Designing an antibody Fv against a bacterial core-binding domain

The target is a bacterial core-binding (CB) domain-containing protein, possibly just one domain of it.

Target sequence: MLRRKHYSYRTEQAYIQWIKRYILFHNKRHPKEMGAPEIEAFLTHLAVEEHVAASTQNQALSALLFLLS

Starting design: VH: QVQLVQSGAEVKKPGASVKVSCRASGYTFTGNEVSWVRQAPGQGLEWMGWIIPDDGIIDYSQKLQGRVTMTTDTSTNTVYMELRTLQSDDTAVYYCAREGFQTPENPSDEHEEVWGQGTTVTVSS VL: DVVMTQSPLSLPVTLGQPASISCRSSQSVLFSNGNNYLNWFQQGPGQSPRRLIYKASTRASGVPDRFSGSGSGTDFTLKISRVEAEDVGVYYCMQDAHTPETFGGGTKVEIK

Predicted structure:
């Protein structure tokens, strides 16, 4: 339920998109059943298979670390 | 057996707000995604947003951003959808629906999807 | 937003005959994990919608095997091998690969 109130609308939208992609990547596993290994697998997929830039990978990591907090 | 029971029909004037409740009964409300979908008279389905009650993760449709709020009350297994600044084209039946996530208790092949009965909201002057 | 286009808009069918409904998305719904996040819903008169098919071709629990889904990427088809009286209603495709989730405009299936 809680969301950081001082994040910009654009930042919140980007984080939600990454979180949804992460959940979908793991075949709709519940976020509470997932943790560091699942985050690493997703980031590896982005880097190795989707060839996303490092800055994009860092944005994804930031969103997923927010999910874990 | 999981059921979703929505609050009763509402008649509102333009500019008002409406808050529709969606109460789960049964043991499996947690671990679910709850979506809200509306259907104007004689029209198709329009996604409004979803919420993961356990995590408080919420995604609203861009069309409704700024006018819609979804909240949960886990003590009563209830999700709420509030739509503010109502206009006549918000007249619709509003549905809540849940789909389970994959968990040890609910593998992907045994998803349960449950829809509420719908809540008619009429906006008229 | 991803636009989902269904055809036909209205489909009169004879009992016992096959029916086919097309859905096209404006963007690919083939997700990076190999899944097509494409769903088919059925809504009977005066009823809430129910999911028939998810991941393009997987039948939801309790859905008769006369319903089948096929397709990948942007083009999808729902088939009913032998239409029964209870199959009347409006059928919607829906994608949940992209935000926001979007529905097709619907196909009304009627017995003629």
């Amino acid at each position: 339920m809680l969301r950081r109130k001082h994040y910009s609308y654009r930042t919140e939208q980007a984080y939600i998109q990454w979180i949804k992609r992460y959940i979908l990547f793991h075949n709709k596993r519940h976020p509470k059943e997932m943790g560091a290994p699942e985050i690493e697998a997703f980031l590896t997929h982005l880097a190795v298979e989707e060839h996303v830039a490092a800055s994009t990978q860092n944005q994804a990591l930031s969103a997923l670390l927010f999910l874990l907090s | 057996q999981v059921q979703l029971v929505q609050s009763g029909a509402e008649v509102k004037k333009p500019g008002a707000s409406v808050k529709v409740s969606c109460r789960a009964s049964g043991y499996t409300f947690t671990g679910n995604e709850v979506s809200w979908v509306r259907q104007a008279p004689g029209q198709g389905l329009e996604w409004m947003g979803w919420i993961i009650p356990d995590d408080g993760i919420i995604d609203y449709s861009q069309k409704l951003q700024g006018r819609v709020t979804m909240t949960t009350d886990t003590s009563t297994n209830t999700v709420y959808m509030e739509l503010r600044t109502l206009q006549s084209d918000d007249t619709a039946v509003y549905y809540c629906a849940r789909e389970g996530f994959q968990t040890p208790e609910n593998p992907s092949d045994e998803h349960e999807e449950v829809w509420g009965q719908g809540t008619t909201v009429t906006v008229s002057s | 937003d991803v636009v989902m286009t269904q055809s036909p808009l209205s489909l009169p069918v004879t009992l016992g005959q096959p029916a086919s409904i097309s859905c096209r998305s404006s963007q690919s719904v083939l997700f990076s994990n190999g899944n097509n996040y494409l769903n088919w819903f059925q809504q009977g008169p005066g009823q809430s919608p129910r999911r028939l098919i998810y991941k393009a071709s997987t039948r939801a629990s309790g859905v008769p095997d006369r319903f089948s889904g096929s397709g990948s990427g942007t083009d999808f088809t729902l088939k009913i091998s032998r239409v029964e009286a209870e199959d009347v209603g409006v059928y919607y495709c829906m994608q949940d690969a992209h935000t926001p989730e979007t529905f097709g405009g619907g196909t009304k299936v009627e017995i003629k």

Every structure and binding effect here is a computed estimate, not a measurement. Numbering is sequential along each chain, without an antibody numbering scheme.

The starting design sits across a target loop (N27 to H30) and the neighbouring helices. Heavy-chain CDR-H3 follows that loop, while heavy-chain E33 and E99 form salt bridges with target K28. CDR-H2 reaches target I16, K20, H30 and K32. On the light chain, CDR-L1 covers target L24, F25 and N27, and CDR-L3 meets target Q17 and K20.

Variant 1. Is heavy-chain N32S + I57W + light-chain N33W a gain or a loss for binding? Prediction: seemingly a large loss. Originally, heavy-chain N32 grazes target H30, heavy-chain I57 rests on target L67, and light-chain N33 hydrogen-bonds to the backbone of target L24 and F25. The variant cannot be placed reliably, though crowding by either tryptophan is plausible.

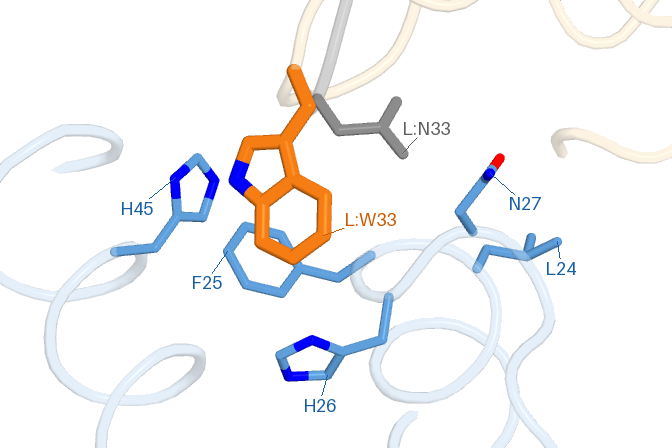
Light-chain N33W near target L24, F25 and N27, overlaid on the earlier pose, with the old side chain gray, the new orange and target residues blue. The close-ups each come from a single predicted structure, whose polar contacts are dashed; only those that persist from model to model count as bonds in the text.

Variant 2. What would you expect from heavy-chain G31S + W50Y + E99N? Prediction: weaker binding, probably. Heavy-chain G31 only brushes target H30, but W50 lies against target K20 and E99 pairs with target K28. No dependable pose emerges. Neutral asparagine cannot form that salt bridge, which may contribute.

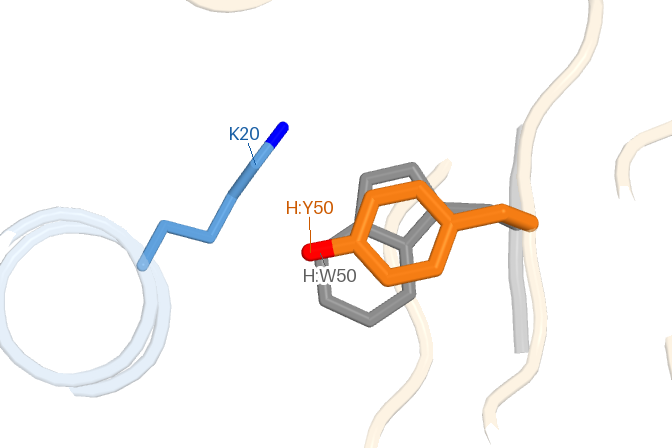
Heavy-chain W50Y beside target K20, overlaid on the earlier pose.

Variant 3. With heavy-chain I57F + Q102G, would the binder hold on more firmly? Prediction: no, far less firmly. Heavy-chain Q102 makes backbone-to-backbone hydrogen bonds with target K28 and H30. The new pose is uncertain, but glycine might loosen this stretch, or phenylalanine might fit poorly beside target L67.

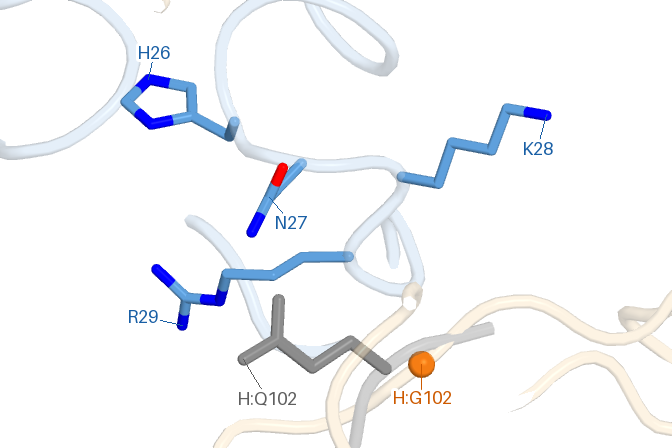
Heavy-chain Q102G near target N27, K28 and R29.

Variant 4. Is heavy-chain N32S + P104S expected to enhance or reduce affinity? Prediction: reduce it. Heavy-chain N32 scarcely reaches target H30, while P104 leans on target E33. Losing proline could make CDR-H3 floppier, though there is no trustworthy pose to check.

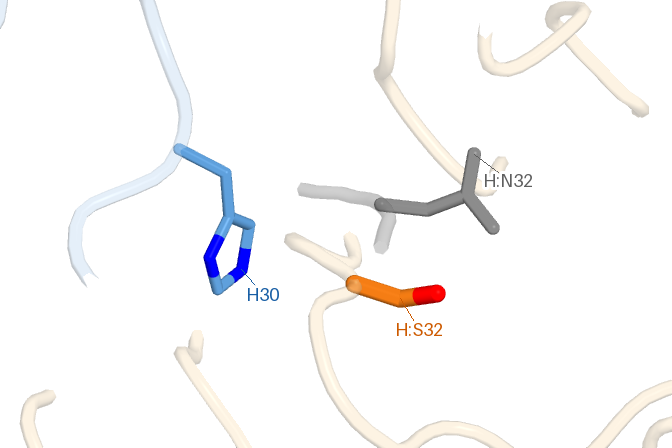
Heavy-chain N32S beside target H30.

Variant 5. Is heavy-chain G56Y + light-chain N33T a gain or a loss? Prediction: apparently a loss. Tyrosine adds bulk where heavy-chain G56 just skims target M1, and threonine reshapes the light-chain contact with target L24 and F25. The placement is too uncertain to single out either.

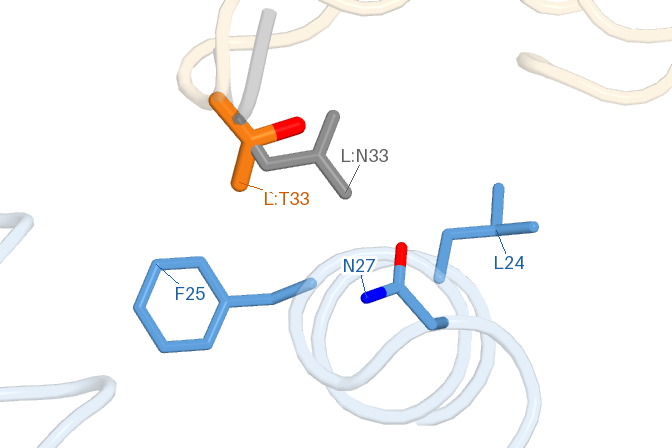
Light-chain N33T near target L24, F25 and N27.

Variant 6. What should heavy-chain G31L + D55S do? Prediction: likely weaken binding. Leucine enlarges a residue at the edge of target H30, while serine shortens one resting on target K32 and removes a negative charge. Without a reliable pose, the cause stays open.

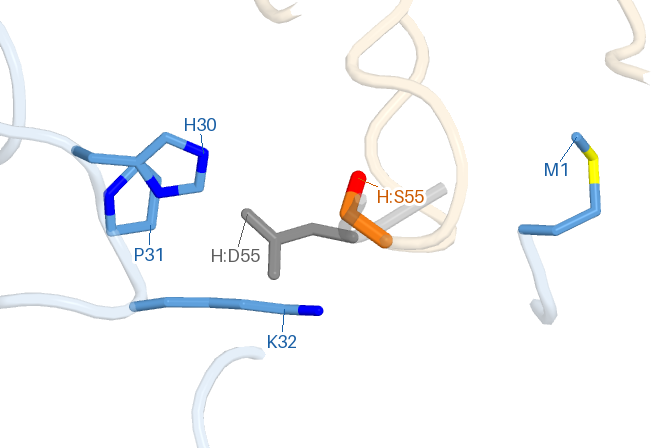
Heavy-chain D55S near target H30, P31 and K32, overlaid on the earlier pose.

Variant 7. Would heavy-chain D55I + Q102L + light-chain T99S give a firmer hold? Prediction: yes, firmer. Heavy-chain I55 now covers target P31 as well as K32. Heavy-chain L102 keeps its backbone bonds and adds packing against target N27. Light-chain S99 gives up threonine's hydrogen bonds to target Q17 and K20, but heavy-chain D59 gains one to Q17. Extra nonpolar packing may explain the gain. All three changes carry forward in the best design so far.

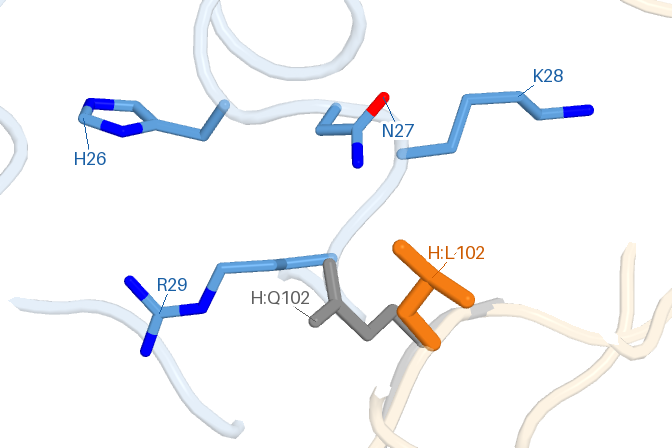
Heavy-chain Q102L near target N27, K28 and R29.

Variant 8. Does heavy-chain G31L + light-chain Y37H enhance or reduce affinity? Prediction: it reduces it sharply. Light-chain Y37 lies against target L24 and hydrogen-bonds to its backbone, a reach that histidine may lack. However, the pose is unresolved, and heavy-chain G31L also features in an earlier loss.

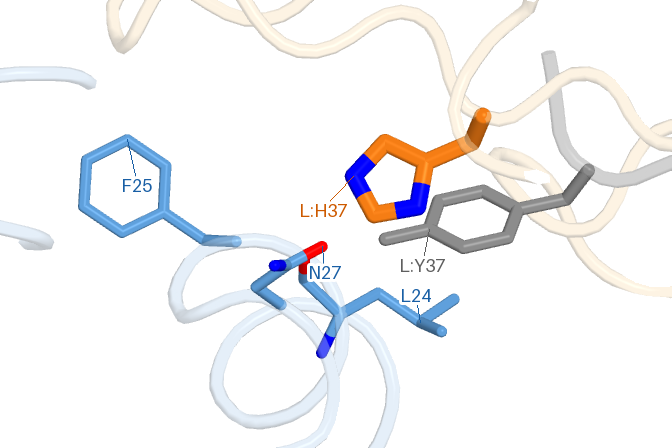
Light-chain Y37H near target L24, F25 and N27.

Variant 9. How about heavy-chain F101V + light-chain N35S + Y37R: gain or loss? Prediction: seemingly a heavy loss. Heavy-chain F101 nestles against target I23 and K28 through P31, and light-chain N35 hydrogen-bonds to target N27. Both become smaller, while arginine brings positive charge toward an already basic loop. Any could matter, and no clear pose separates them.

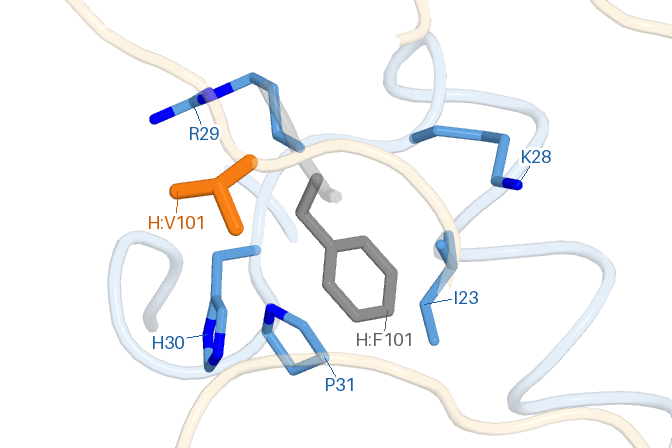
Heavy-chain F101V near target I23, K28 and H30, overlaid on the earlier pose.

Variant 10. What would you expect from heavy-chain D59S + H111Y + light-chain S32N? Prediction: much weaker binding, probably. Heavy-chain D59 hydrogen-bonds to target Q17 and forms a salt bridge with target K20, while the other two residues make only glancing contact. The variant has no settled pose, but the missing acid is a reasonable suspect.

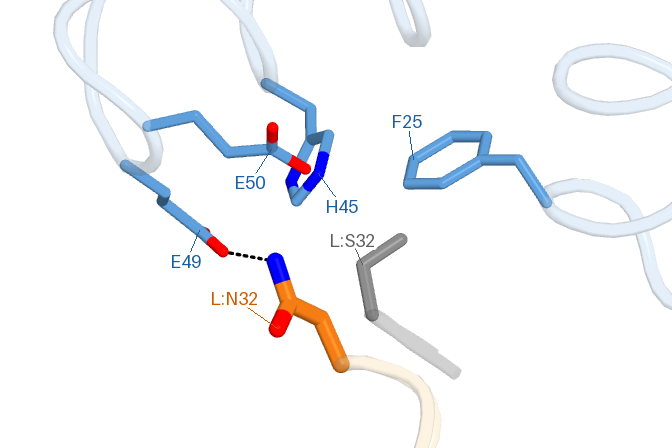
Light-chain S32N near target F25, H45 and E50.

Variant 11. Would the binder grip more firmly with heavy-chain G100Q + F101L + E113M? Prediction: yes, it would. Heavy-chain L101 retains only target K28 and H30 from phenylalanine's wider patch, and positions 100 and 113 make no lasting contact before or after. Light-chain Y37 gains packing on target K28, but heavy-chain E33 loses its salt bridge there and light-chain R51 brings a like charge close. These contacts do not clearly explain the gain. This becomes the best design so far.

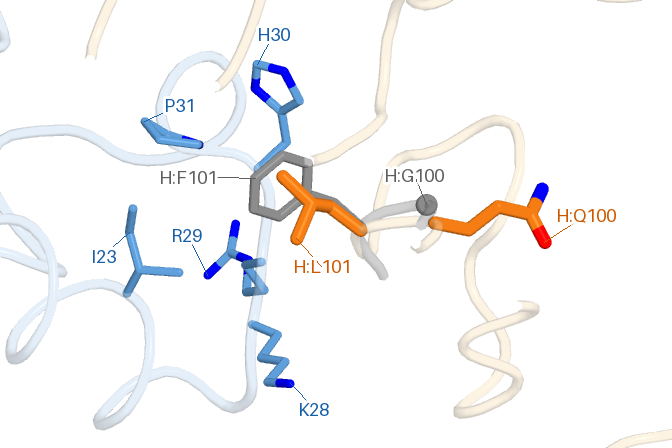
Heavy-chain F101L + G100Q near target I23, K28 and H30.

Variant 12. Is heavy-chain I58P + light-chain S32D + A97Q expected to enhance or reduce affinity? Prediction: reduce it greatly. Light-chain D32 keeps serine's hydrogen bond to target H45 and gains a salt bridge with target R21, but sits near negatively charged target E50. The other two positions remain peripheral, and light-chain S99 loses a hydrogen bond to target Q17. Repulsion, or proline distorting CDR-H2, may outweigh the new bridge.

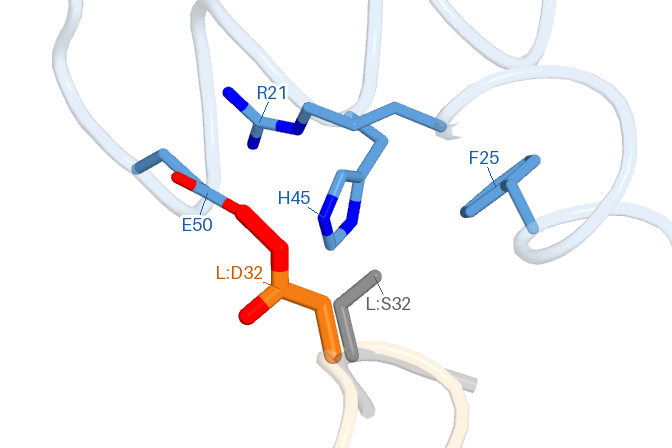
Light-chain S32D near target R21, H45 and E50.

Variant 13. Is heavy-chain E33L + light-chain T58N a gain or a loss? Prediction: seemingly a gain. In this context neither position steadily touches the target, before or after. Elsewhere, heavy-chain H111 gains a hydrogen bond to the backbone of target N27 and heavy-chain T103 meets target E33, although heavy-chain E105 nears that same acid. The benefit may come indirectly, through how CDR-H3 settles. Both changes join the best design so far.

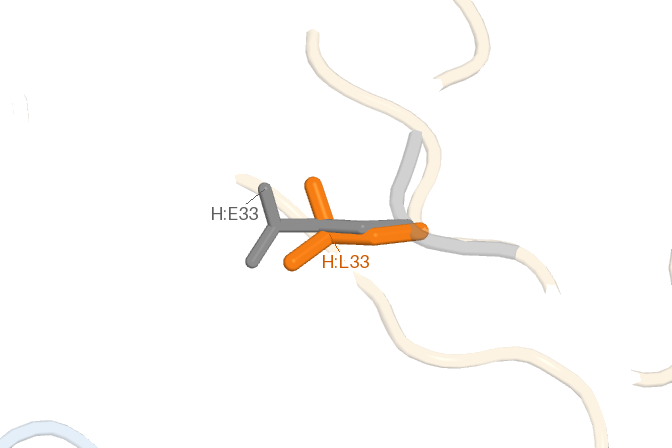
Heavy-chain E33L, with no target residue close enough to draw.

Variant 14. What should follow from heavy-chain D59Q + L102K + light-chain E101A? Prediction: likely weaker binding. Heavy-chain D59 and light-chain E101 both lose salt bridges with target K20, and the former's hydrogen bond to target Q17 goes too. Heavy-chain K102 keeps the backbone bonds but packs less widely. Stripping target K20 of these acidic partners plausibly costs the most.

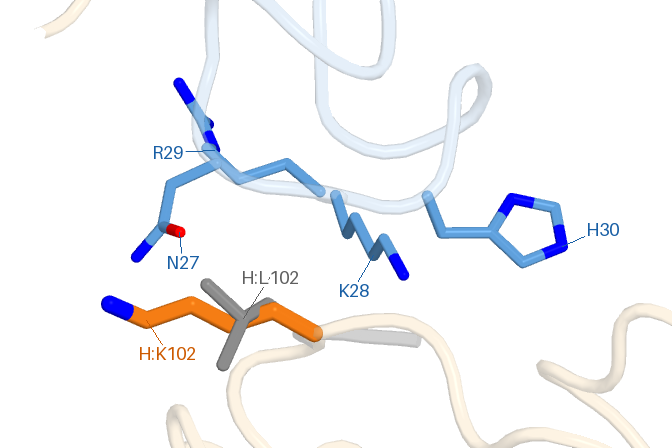
Heavy-chain L102K beside target N27, K28, R29 and H30.

Variant 15. Would light-chain F31P + Y37K hold the target more firmly? Prediction: no, much less firmly. Both aromatic rings originally rest on target L24. Proline makes no stable contact, and lysine trades tyrosine's backbone hydrogen bond and packing for a hydrogen bond to target N27. Uncovering target L24 probably contributes.

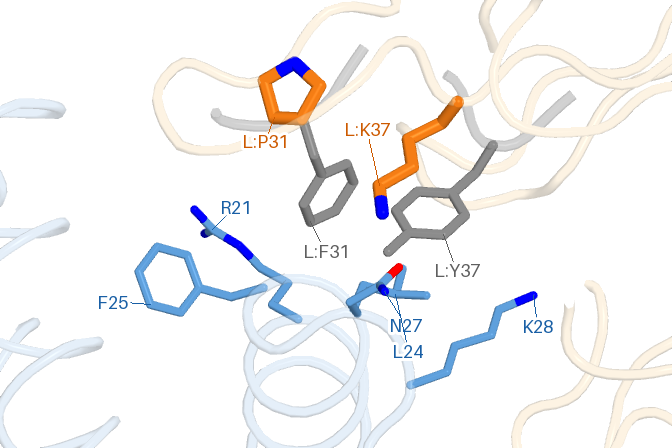
Light-chain F31P + Y37K near target L24, N27 and K28.

Variant 16. Should heavy-chain H111Q + light-chain N33D enhance or reduce affinity? Prediction: reduce it substantially. Heavy-chain H111 bonds to the backbone of target N27 and lies against target K28. Light-chain N33 bonds to the backbone of target L24 and F25, where aspartate could face carbonyl oxygens unfavourably. This is conjecture, as no credible pose results.

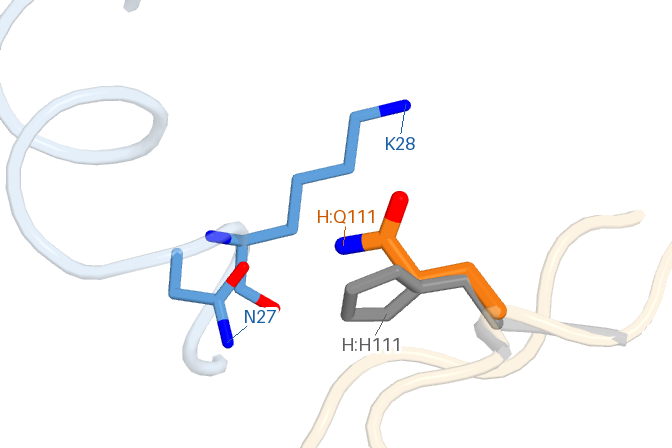
Heavy-chain H111Q near target N27 and K28, overlaid on the earlier pose.

Variant 17. Is heavy-chain L101S + D109H a gain or a loss? Prediction: apparently a loss. Heavy-chain S101 gains a hydrogen bond to the backbone of target H30 but leaves target K28, and position 109 loses its bond to target N27. The binder shifts, pulling heavy-chain W50 off target K20 and D59 off target I16 and Q17. The new contacts seem not to compensate.

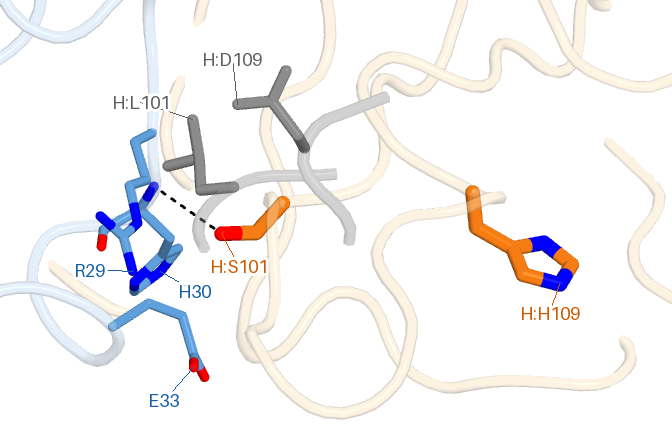
Heavy-chain L101S + D109H near target R29, H30 and E33, with the old binder overlaid on the new pose.

Variant 18. What would you expect from heavy-chain L102K + light-chain N33L + H98D? Prediction: roughly unchanged binding. Heavy-chain K102 again preserves the backbone pairing, and light-chain position 98 still only grazes target K20. Light-chain L33 loses the bonds to target L24 and F25, so these appear dispensable here. The result also hints that variant 14 suffers mainly from its missing acids. These changes are not kept.

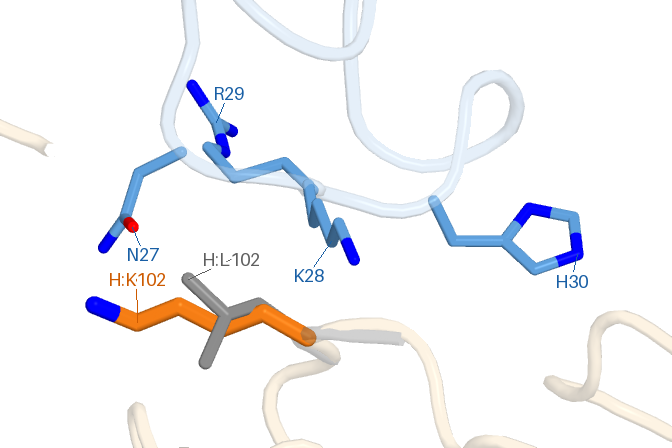
Heavy-chain L102K alongside target N27, K28, R29 and H30.

The best design overall is variant 13, carrying heavy-chain E33L + D55I + G100Q + F101L + Q102L + E113M and light-chain T58N + T99S. It is predicted to bind far better than the start, with a confidently modelled interface.

Final design: VH: QVQLVQSGAEVKKPGASVKVSCRASGYTFTGNLVSWVRQAPGQGLEWMGWIIPDIGIIDYSQKLQGRVTMTTDTSTNTVYMELRTLQSDDTAVYYCAREQLLTPENPSDEHEMVWGQGTTVTVSS VL: DVVMTQSPLSLPVTLGQPASISCRSSQSVLFSNGNNYLNWFQQGPGQSPRRLIYKASNRASGVPDRFSGSGSGTDFTLKISRVEAEDVGVYYCMQDAHSPETFGGGTKVEIK

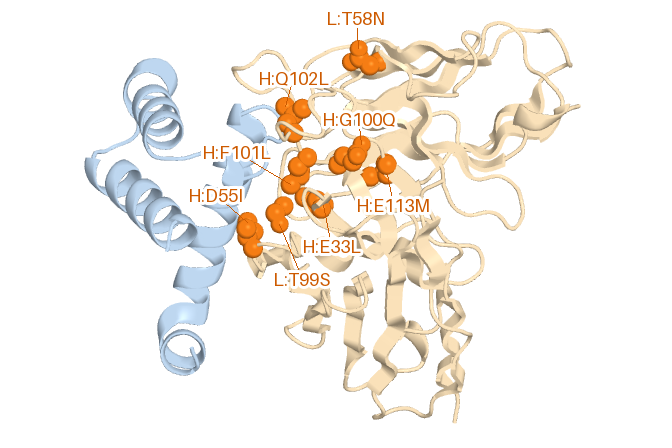
The final complex, with the target pale blue, the binder pale orange and side chains that differ from the start as orange spheres.

What does this target want from a binder? Because the changes come in groups, individual preferences are inferences. The predictions favor acids around its lysines: heavy-chain D59 and light-chain E101 at target K20, and heavy-chain E99 and light-chain D96 at target K28.

Along the target loop, they favor leucine at heavy-chain 101 and backbone pairing from heavy-chain 102, where leucine fits and lysine seems tolerated. Target N27 takes hydrogen bonds from heavy-chain D109 and H111 and light-chain N35 and K55. Nonpolar surfaces suit heavy-chain I55 on target P31 and K32, heavy-chain I57 on target I16, I19 and L67, and aromatic light-chain F31 and Y37 on target L24.

The predictions argue against neutralizing the acids at target K20, replacing light-chain Y37, putting aromatics at heavy-chain 57, or cutting heavy-chain 101 to valine or serine and 102 to glycine. They also suggest caution with an acid near target E50, even one that gains a salt bridge.